# Tuning a minibinder against a Victivallis substrate-binding protein, one side chain at a time

Our starting design is a 73-residue minibinder that lays two helices against a substrate-binding domain-containing protein from Victivallis.

Target sequence: MKKLRNMRKSDLIYDRLADRISMMADGDPFPSVRELMTEFEASQFSVLPAVKKLQKQGFLKSYIGRGSFVCRRARERQAKLVLLTSDWPSYGNAEFDRLFLAEAGRRNHRVRVVHYPFASDVYSMLDEIRGADAILLEPLRIDSFTAEQLRSILQAPAPVIVCRAEIPINGIRYVAGNAMMAGSVTANYLHSMGHRRIGILWTEPHNRTMRDLVDGFRTYARFNGLETELLDCATEYGENALDNTRAFLHRYLAEVPVLPFSALFVVSDETAVAALDALETEGIRVPQELSVIGQGMIDIPGRYRGRLTSVGHPLETIVSRALEIIDTLQKGDFQKETQIKIDPVVFEGATVKPFSEIPVVQH

Starting binder sequence: MDDDNLESIIRVKVKQFLFFASHDGDDDDAEAILEWLIEYVIEYYSAYNGEPVSDEEEEKLKRLVRERWKELQ

Folding the sequences together gives this model.
């Protein structure tokens, strides 16, 4: 068979040598270039590029006068990953994707990004994704799941890891933030700063994650005697949450000349930035006249970047835990934890201040 | 790298980030958003190819993203 070209022959040799190394132990001796030329009935021009590629990738170490040796301990086999993410605009998805791409690259993995249409049933697309060692899925609609959708995840051609959403069904792998805890941590933070009356600005579609977030907040508030007011922007999937948030606040502030709360909890950082913009336009100083806290710890470019106080889940941790699941799958090792909820943390920006009611004492 | 794949990703991301820029309503915010988008594309190029992006490749990607940003406005 003479149909192989030199470039394709070296690629074929590389693939076979990589497979062989995957079956060998760290430190095992590896054949010389001369021995490989004999084995593959190939010239140095076909064999040497394959060996050099393996050496550059850290799978082989060569010593003058001693030969080559397999190096498995410091490097894993390169995984081919698909990141399946929505075409809907989202800073949260975009930041997760960028951090995932960077970390996967550091781990010597290759990533193909696939966008799914906002209105599509992404779960029906899983069967069409081929040539992946794992699929990272960022679902958009997470209210409920049909048996067929769950079956599609479980029967996908490659293991599926659901990212930034919880699907608590046996056999499904996910890494997500603990939304209930994020709600209670947010309420506790504002309470510790002396705030007793808090508006909750619900700026995103009502879904399970948002309900958990608000429920966690309200549960803490109920037990600690905090007063809350729910301000529901009534945003539906497919609507512009930023515009809806601005419009809602302009209407609300026109009807309520004196705010009945000292802090505003906005359920997403993206819409918290829109809220800050609307409040500034209406002449309300943040944090001096109203404290504002968001949710997500999302890196949002623009004039409020780094200023928004927010409770959220470190995206680097979600990325790291997802890649740990993938690395364990590749080794064939036992998976200890595949349904992972990350604890929230507080990012202190500049949009929340302690509440003060110190009376002016006349002298 | 498959030029068609890179082009497809850039066009989707440019549309997404133009959505943000048009709704934030501030020219300074729009440039910051564009700079954020450029960083995304550089990371994707590196992860797709499995190797770091050279300075020359980085400048080529920046120019390409800025061209698509202007084209799709």
């Amino acid at each position: 068979m003479k149909k192989l070209r030199n470039m394709r022959k070296s690629d074929l040799i590389y693939d076979r040598l990589a497979d062989r190394i995957s079956m060998m132990a760290d430190g095992d001796p590896f054949p010389s270039v001369r021995e490989l030329m004999t084995e593959f009935e190939a010239s140095q021009f076909s064999v040497l590029p394959a060996v050099k590629k393996l050496q550059k990738q850290g799978f082989l170490k060569s010593y003058i006068g001693r030969g080559s040796f397999v190096c498995r301990r410091a490097r894993e086999r390169q995984a081919k990953l698909v990141l399946l993410t929505s075409d809907w605009p989202s800073y949260g998805n975009a930041e997760f994707d960028r951090l995932f791409l960077a970390e996967a690259g550091r781990r010597n993995h290759r990533v193909r990004v696939v966008h799914y249409p906002f209105a599509s049933d992404v779960y029906s697309m899983l069967d069409e994704i081929r040539g992946a060692d794992a699929i990272l899925l960022e679902p958009l609609r997470i209210d409920s799941f049909t048996a067929e959708q769950l079956r599609s995840i479980l029967q996908a051609p490659a293991p599926v890891i659901v990212c930034r959403a919880e699907i608590p069904i046996n056999g499904i792998r996910y890494v997500a933030g603990n939304a209930m805890m994020a709600g209670s941590v947010t309420a506790n933070y504002l309470h510790s700063m002396g705030h007793r009356r808090i508006g909750i600005l619900w700026t995103e579609p009502h879904n399970r994650t948002m309900r958990d977030l608000v429920d966690g907040f309200r549960t803490y508030a109920r037990f600690n005697g905090l007063e809350t007011e729910l301000l529901d922007c009534a945003t539906e999937y497919g609507e512009n949450a930023l515009d809806n948030t601005r419009a809602f606040l302009h209407r609300y502030l026109a009807e309520v000349p004196v705010l009945p709360f000292s802090a505003l909890f906005v359920v997403s950082d993206e819409t918290a930035v829109a809220a800050l913009d609307a409040l500034e336009t209406e002449g309300i100083r943040v944090p001096q006249e109203l404290s504002v806290i968001g949710q997500g710890m999302i890196d949002i470019p623009g004039r409020y970047r780094g200023r928004l106080t927010s409770v959220g889940h470190p995206l680097e941790t979600i990325v790291s835990r997802a890649l740990e699941i993938i690395d364990t799958l590749q080794k064939g090792d036992f998976q200890k934890e595949t349904q992972i909820k990350i604890d929230p943390v507080v990012f202190e920006g500049a949009t929340v201040k302690p509440f003060s009611e110190i009376p002016v004492v006349q002298h | 790298m498959d030029d068609d794949n890179l082009e497809s990703i850039i066009r989707v991301k440019v549309k997404q980030f133009l959505f943000f820029a048009s709704h934030d309503g501030d020219d300074d915010d729009a440039e910051a958003i564009l700079e954020w988008l450029i960083e995304y594309v550089i990371e994707y190029y590196s992860a797709y190819n499995g190797e770091p992006v050279s300075d020359e490749e980085e400048e080529k990607l920046k120019r390409l993203v800025r061209e698509r940003w202007k084209e799709l406005q």

The binder's first helix runs from the target's V113 and H115, on a strand, to the loops carrying P89 and N240. Its second helix lies along the target helix bearing A94, D97, R98 and L101, and reaches the strand at R110 and V111.

All structures and binding outcomes here are computed predictions, not measurements. Each variant adds one mutation to the current lead, the best design so far, and is compared with it.

## 1. D to E at position 26

Keep or toss, binding-wise? Either, as predicted binding is about the same.

The binder's D26, in the loop between the two helices, forms a salt bridge with the target's R303. Glutamate has the same charge on a longer arm, yet only grazes R303. Losing the bridge costs so little that it probably contributes little, as is common for exposed charge pairs. The starting design remains the lead.

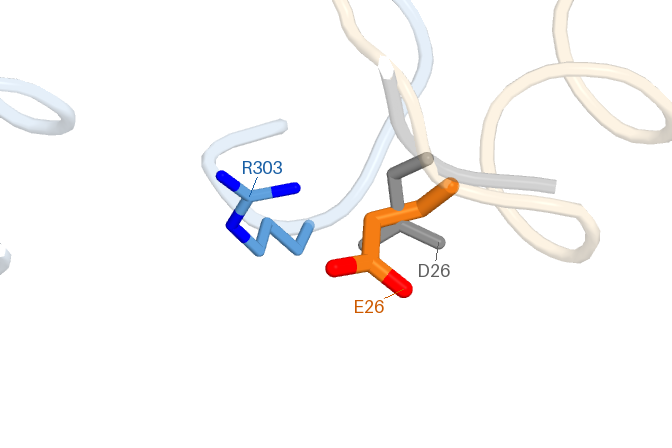
D to E at position 26 beside the target's R303, with the old side chain in gray, the new one in orange and target residues in blue. In every panel, a dashed line is a polar contact in that particular model; only those that persist from model to model count as bonds in the text.

## 2. Y to K at position 44

Before this goes on an order sheet, does it hurt binding? Yes, predicted binding suffers badly.

In the second helix, Y44 rests against the target's L101, R112 and V113. Lysine retains only L101. A thin, flexible chain is probably a poor substitute for a broad ring spanning helix and strand, and its positive charge may be unwelcome near R112. Y44 stays.

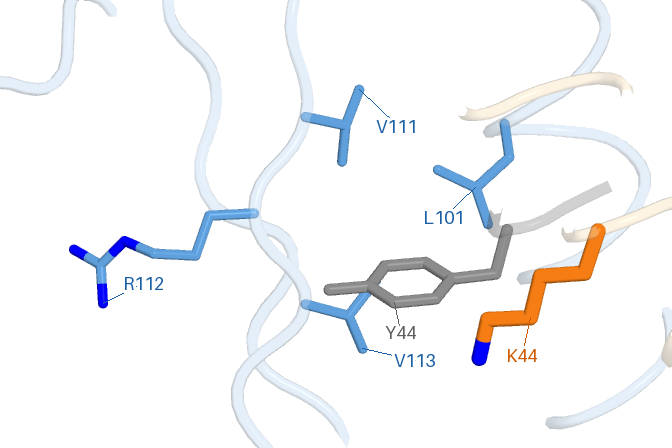
Y to K at position 44, with the target's L101, V111, R112 and V113.

## 3. Y to S at position 40

Does this strengthen, weaken or preserve binding? It weakens it severely, by the computed estimate.

One turn earlier in the same helix, Y40 lies across the target's D97, R98 and L101. Serine only brushes R98 and L101, and the binder's neighboring W36 loses its hold on R98 too. Serine has a hydroxyl, as tyrosine does, so the missing ring is the likely problem. The lead is unchanged.

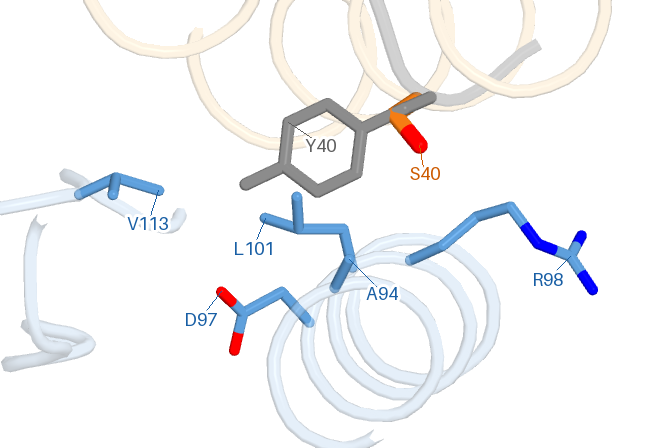
Y to S at position 40, shown with target residues including D97, R98 and L101.

## 4. Q to R at position 16

Good or bad for binding? Very bad, the prediction says.

From the middle of the first helix, Q16 hydrogen-bonds to the target's backbone at S86 and D87 and leans on P89. The arginine variant cannot be placed reliably, so its contacts are unknown. One possibility is that this spot fits a neutral amide, which both donates and accepts hydrogen bonds, but not a longer, charged group. Q16 is retained.

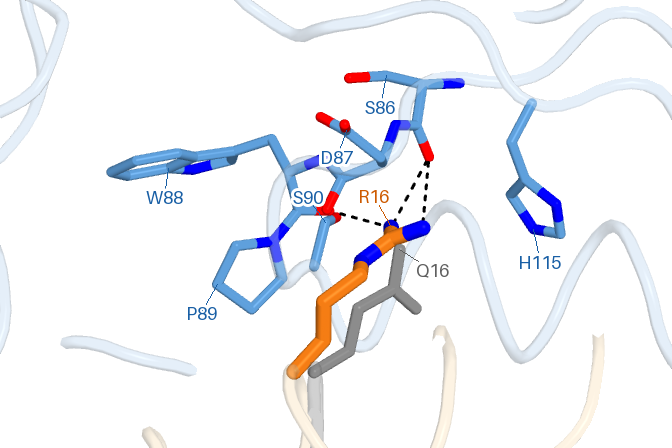
Q to R at position 16, with the target's S86 through S90 and H115.

## 5. Y to I at position 40

With this mutation in place, is binding predicted to drop? Yes, it is.

Isoleucine touches the target's A94 and R98, but gives up the contacts tyrosine makes with D97 and L101. The penalty is milder than with serine, suggesting that nonpolar bulk helps, though a short, branched side chain cannot cover the same ground as a ring. The lead keeps its tyrosine.

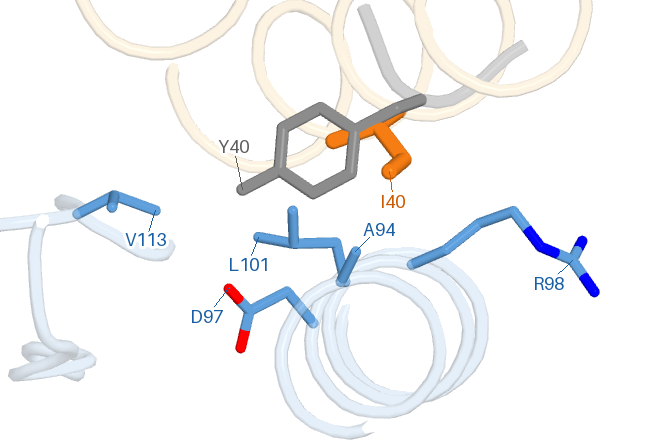
Y to I at position 40, near the target's A94, D97, R98 and L101.

## 6. K to E at position 13

What's the verdict? Unfavorable, with weaker predicted binding.

K13, in the first helix, forms a salt bridge with the target's D97 and a hydrogen bond with H115. Glutamate still bonds to H115, but the bridge is gone. Putting a negative charge near an aspartate probably turns attraction into repulsion. We stay with lysine.

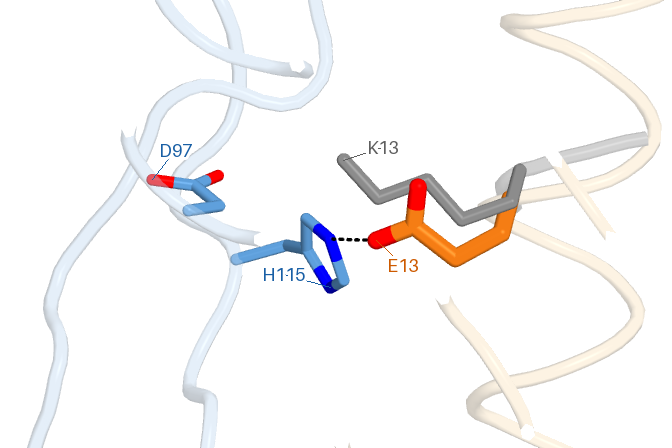
K to E at position 13, with the target's D97 and H115.

## 7. A to V at position 47

Is this one to keep or to toss? Keep it, because predicted binding improves.

Near the end of the second helix, A47 touches the target's L101 and V111, and its backbone hydrogen-bonds to the backbone of V111. Valine preserves all of this and also reaches G105 and R110. Its extra methyl groups seem to fill space that alanine leaves empty. Contacts shift elsewhere too, with the binder's V12 meeting the target's D87, so the benefit may not be wholly local. This variant becomes the current lead.

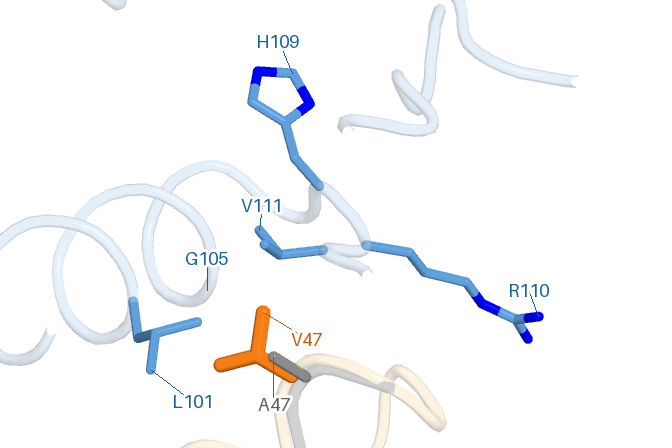
A to V at position 47, with the old binder laid onto the new pose and the target's L101, G105, H109, R110 and V111 drawn.

## 8. F to Y at position 17

Would this mutation hurt binding? No, it is predicted to help.

F17, in the first helix, sits against the target's A94, and tyrosine does the same. No hydrogen bond to the target appears for the added hydroxyl, and the binder's W36 actually loses touch with A94. The contacts don't explain the gain. Y17 joins V47 in the current lead.

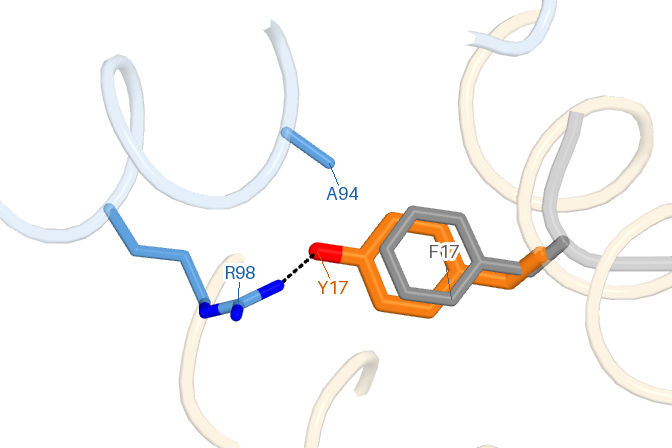
F to Y at position 17, beside the target's A94 and R98.

## 9. Y to E at position 40

What is the best estimate here: stronger, weaker or unchanged binding? Weaker, according to the prediction.

Glutamate might seem a natural partner for the target's R98, and it does touch that residue. However, it forms no salt bridge and abandons tyrosine's contacts with D97 and L101. As with serine and isoleucine, the likely cost is lost coverage of the target helix, perhaps compounded by the like charge of D97. The mutation is dropped.

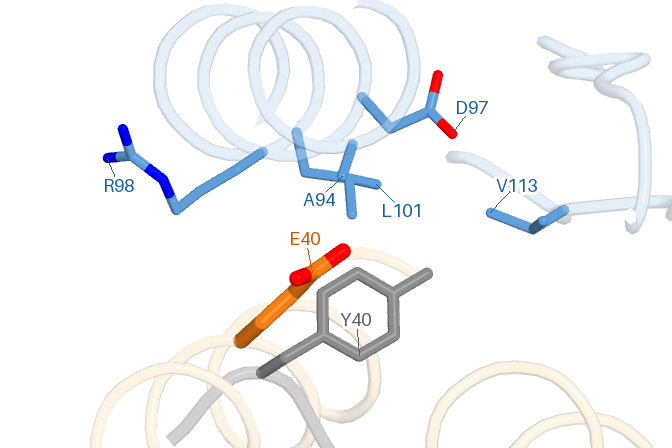
Y to E at position 40, with target residues including D97, R98 and L101.

## 10. Y to A at position 17

Is this good or bad for binding? Bad, and by a wide predicted margin.

Tyrosine reaches the target's A94, while alanine makes no lasting contact. Along the same binder helix, K13 no longer nestles against the target's H115, and Q16 and F20 lose hydrogen bonds to S86 and Y91, respectively. A large ring here, whether phenylalanine or tyrosine, may help seat the whole helix. Y17 remains.

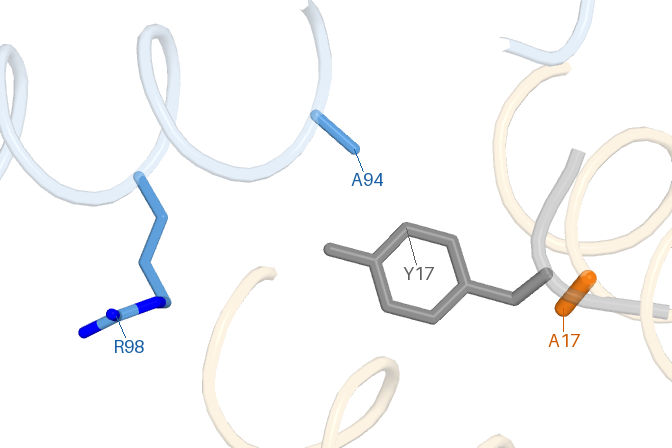
Y to A at position 17, with the target's A94 and R98.

## 11. V to A at position 12

Suppose we make this change: does predicted binding fall? Yes, it falls.

In the current lead, V12 on the first helix fits against the target's D87 and H115. Alanine loses D87 and hardly reaches H115. No other contacts change, which points to a simple loss of close packing. Valine stays.

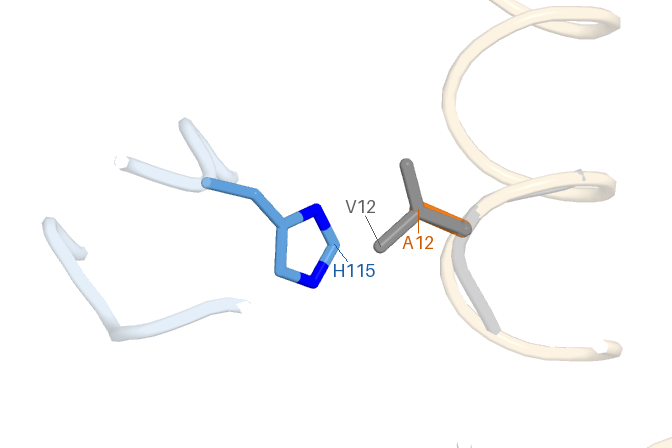
V to A at position 12 beside the target's H115, with the old binder laid onto the new pose.

## 12. F to L at position 19

How is this one judged? Unfavorably, since binding is expected to weaken.

Farther along the first helix, F19 spans the target's P89 and N240. Leucine holds on to P89 alone, and the binder's H23 also loses its hydrogen bond to N240. The ring's reach appears to secure this end of the helix in a way the shorter leucine cannot. The current lead stands.

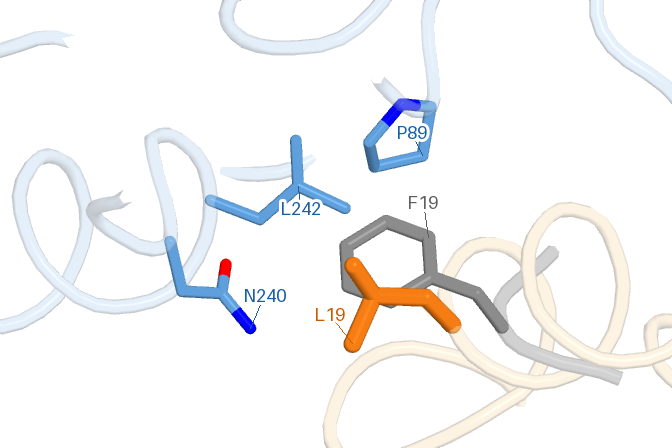
F to L at position 19, with the target's P89, N240 and L242.

## 13. I to F at position 9

Keep or toss? Keep, as the computed binding gets better.

Early in the first helix, I9 touches the target's V113. Phenylalanine covers both V113 and H115, plausibly because a flat ring suits this stretch of strand. The binder's N5, Q16 and Y40 also gain hydrogen bonds to the target's backbone, at V113, W88 and R98 respectively, although some other contacts are lost. F9 joins Y17 and V47 in the current lead.

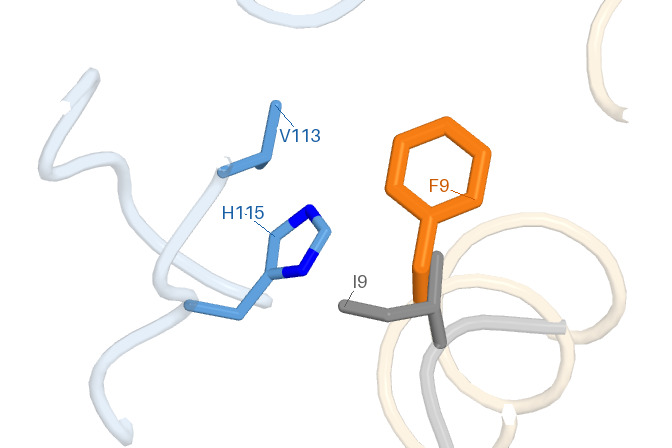
I to F at position 9, against the target's V113 and H115.

## 14. E to L at position 43

Is there a binding cost to this mutation? Yes, the prediction gets worse.

E43, in the second helix, touches the target's A102. Leucine keeps that contact and adds L101, which looks attractive for a nonpolar side chain. Meanwhile, the binder's Y40 loses its hydrogen bond to the backbone of R98 and picks up D97. These contacts don't clearly account for the drop, though glutamate's charge may be useful near R98. E43 stays.

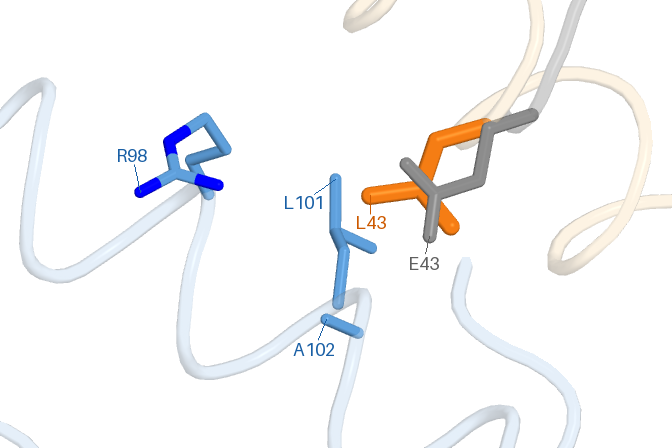
E to L at position 43, with the target's R98, L101 and A102.

## 15. Y to F at position 40

Does this leave binding stronger, weaker or intact? About intact, by this estimate.

In the current lead, Y40 lies against the target's R98 and L101 and hydrogen-bonds to the backbone of R98. Phenylalanine gives up that bond but keeps both contacts and adds D97. Together with the serine, isoleucine and glutamate variants, this suggests that the ring matters and the hydroxyl is dispensable. It also makes that lost bond a doubtful explanation for the result at position 43. With no clear gain, the lead keeps Y40.

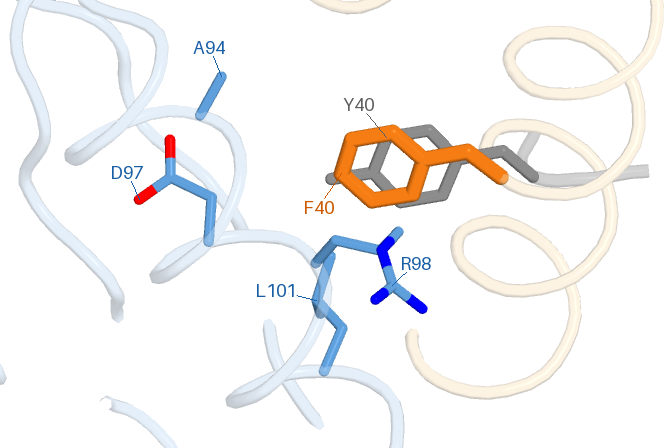
Y to F at position 40, with the target's A94, D97, R98 and L101.

## The resulting design

The best design carries three mutations: I to F at position 9, F to Y at position 17 and A to V at position 47. It is predicted to bind far better than the starting design, and its interface is modelled with confidence.

Final binder sequence: MDDDNLESFIRVKVKQYLFFASHDGDDDDAEAILEWLIEYVIEYYSVYNGEPVSDEEEEKLKRLVRERWKELQ

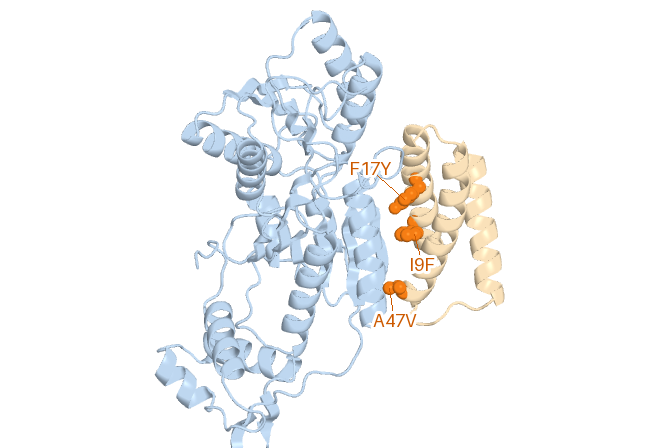
The whole final complex, with the target in pale blue, the binder in pale orange and the side chains that differ from the start as orange spheres.

## What this target wants from a binder

The predictions favor broad aromatic coverage. On the binder's first helix, that means phenylalanine at 9 over the target's V113 and H115, a ring at 17 against A94 (preferably tyrosine), and phenylalanine at 19 across P89 and N240. On the second, it means tyrosine or phenylalanine at 40 over R98 and L101, and tyrosine at 44 linking L101 to R112 and V113.

Among the smaller side chains, valine is favored over alanine at both 12 and 47. The preferred polar residues are lysine at 13, opposite the target's D97, and glutamine at 16, bonding to the backbone around D87. Glutamate does better than leucine at 43, while loop position 26 accepts either acidic residue.

The largest predicted losses come from shrinking the rings at 17 and 40 to small side chains, or from putting lysine at 44 or arginine at 16, though that last structure is uncertain. The predictions also argue against reversing the charge at 13, swapping the rings at 19 and 40 for branched side chains, or placing glutamate at 40.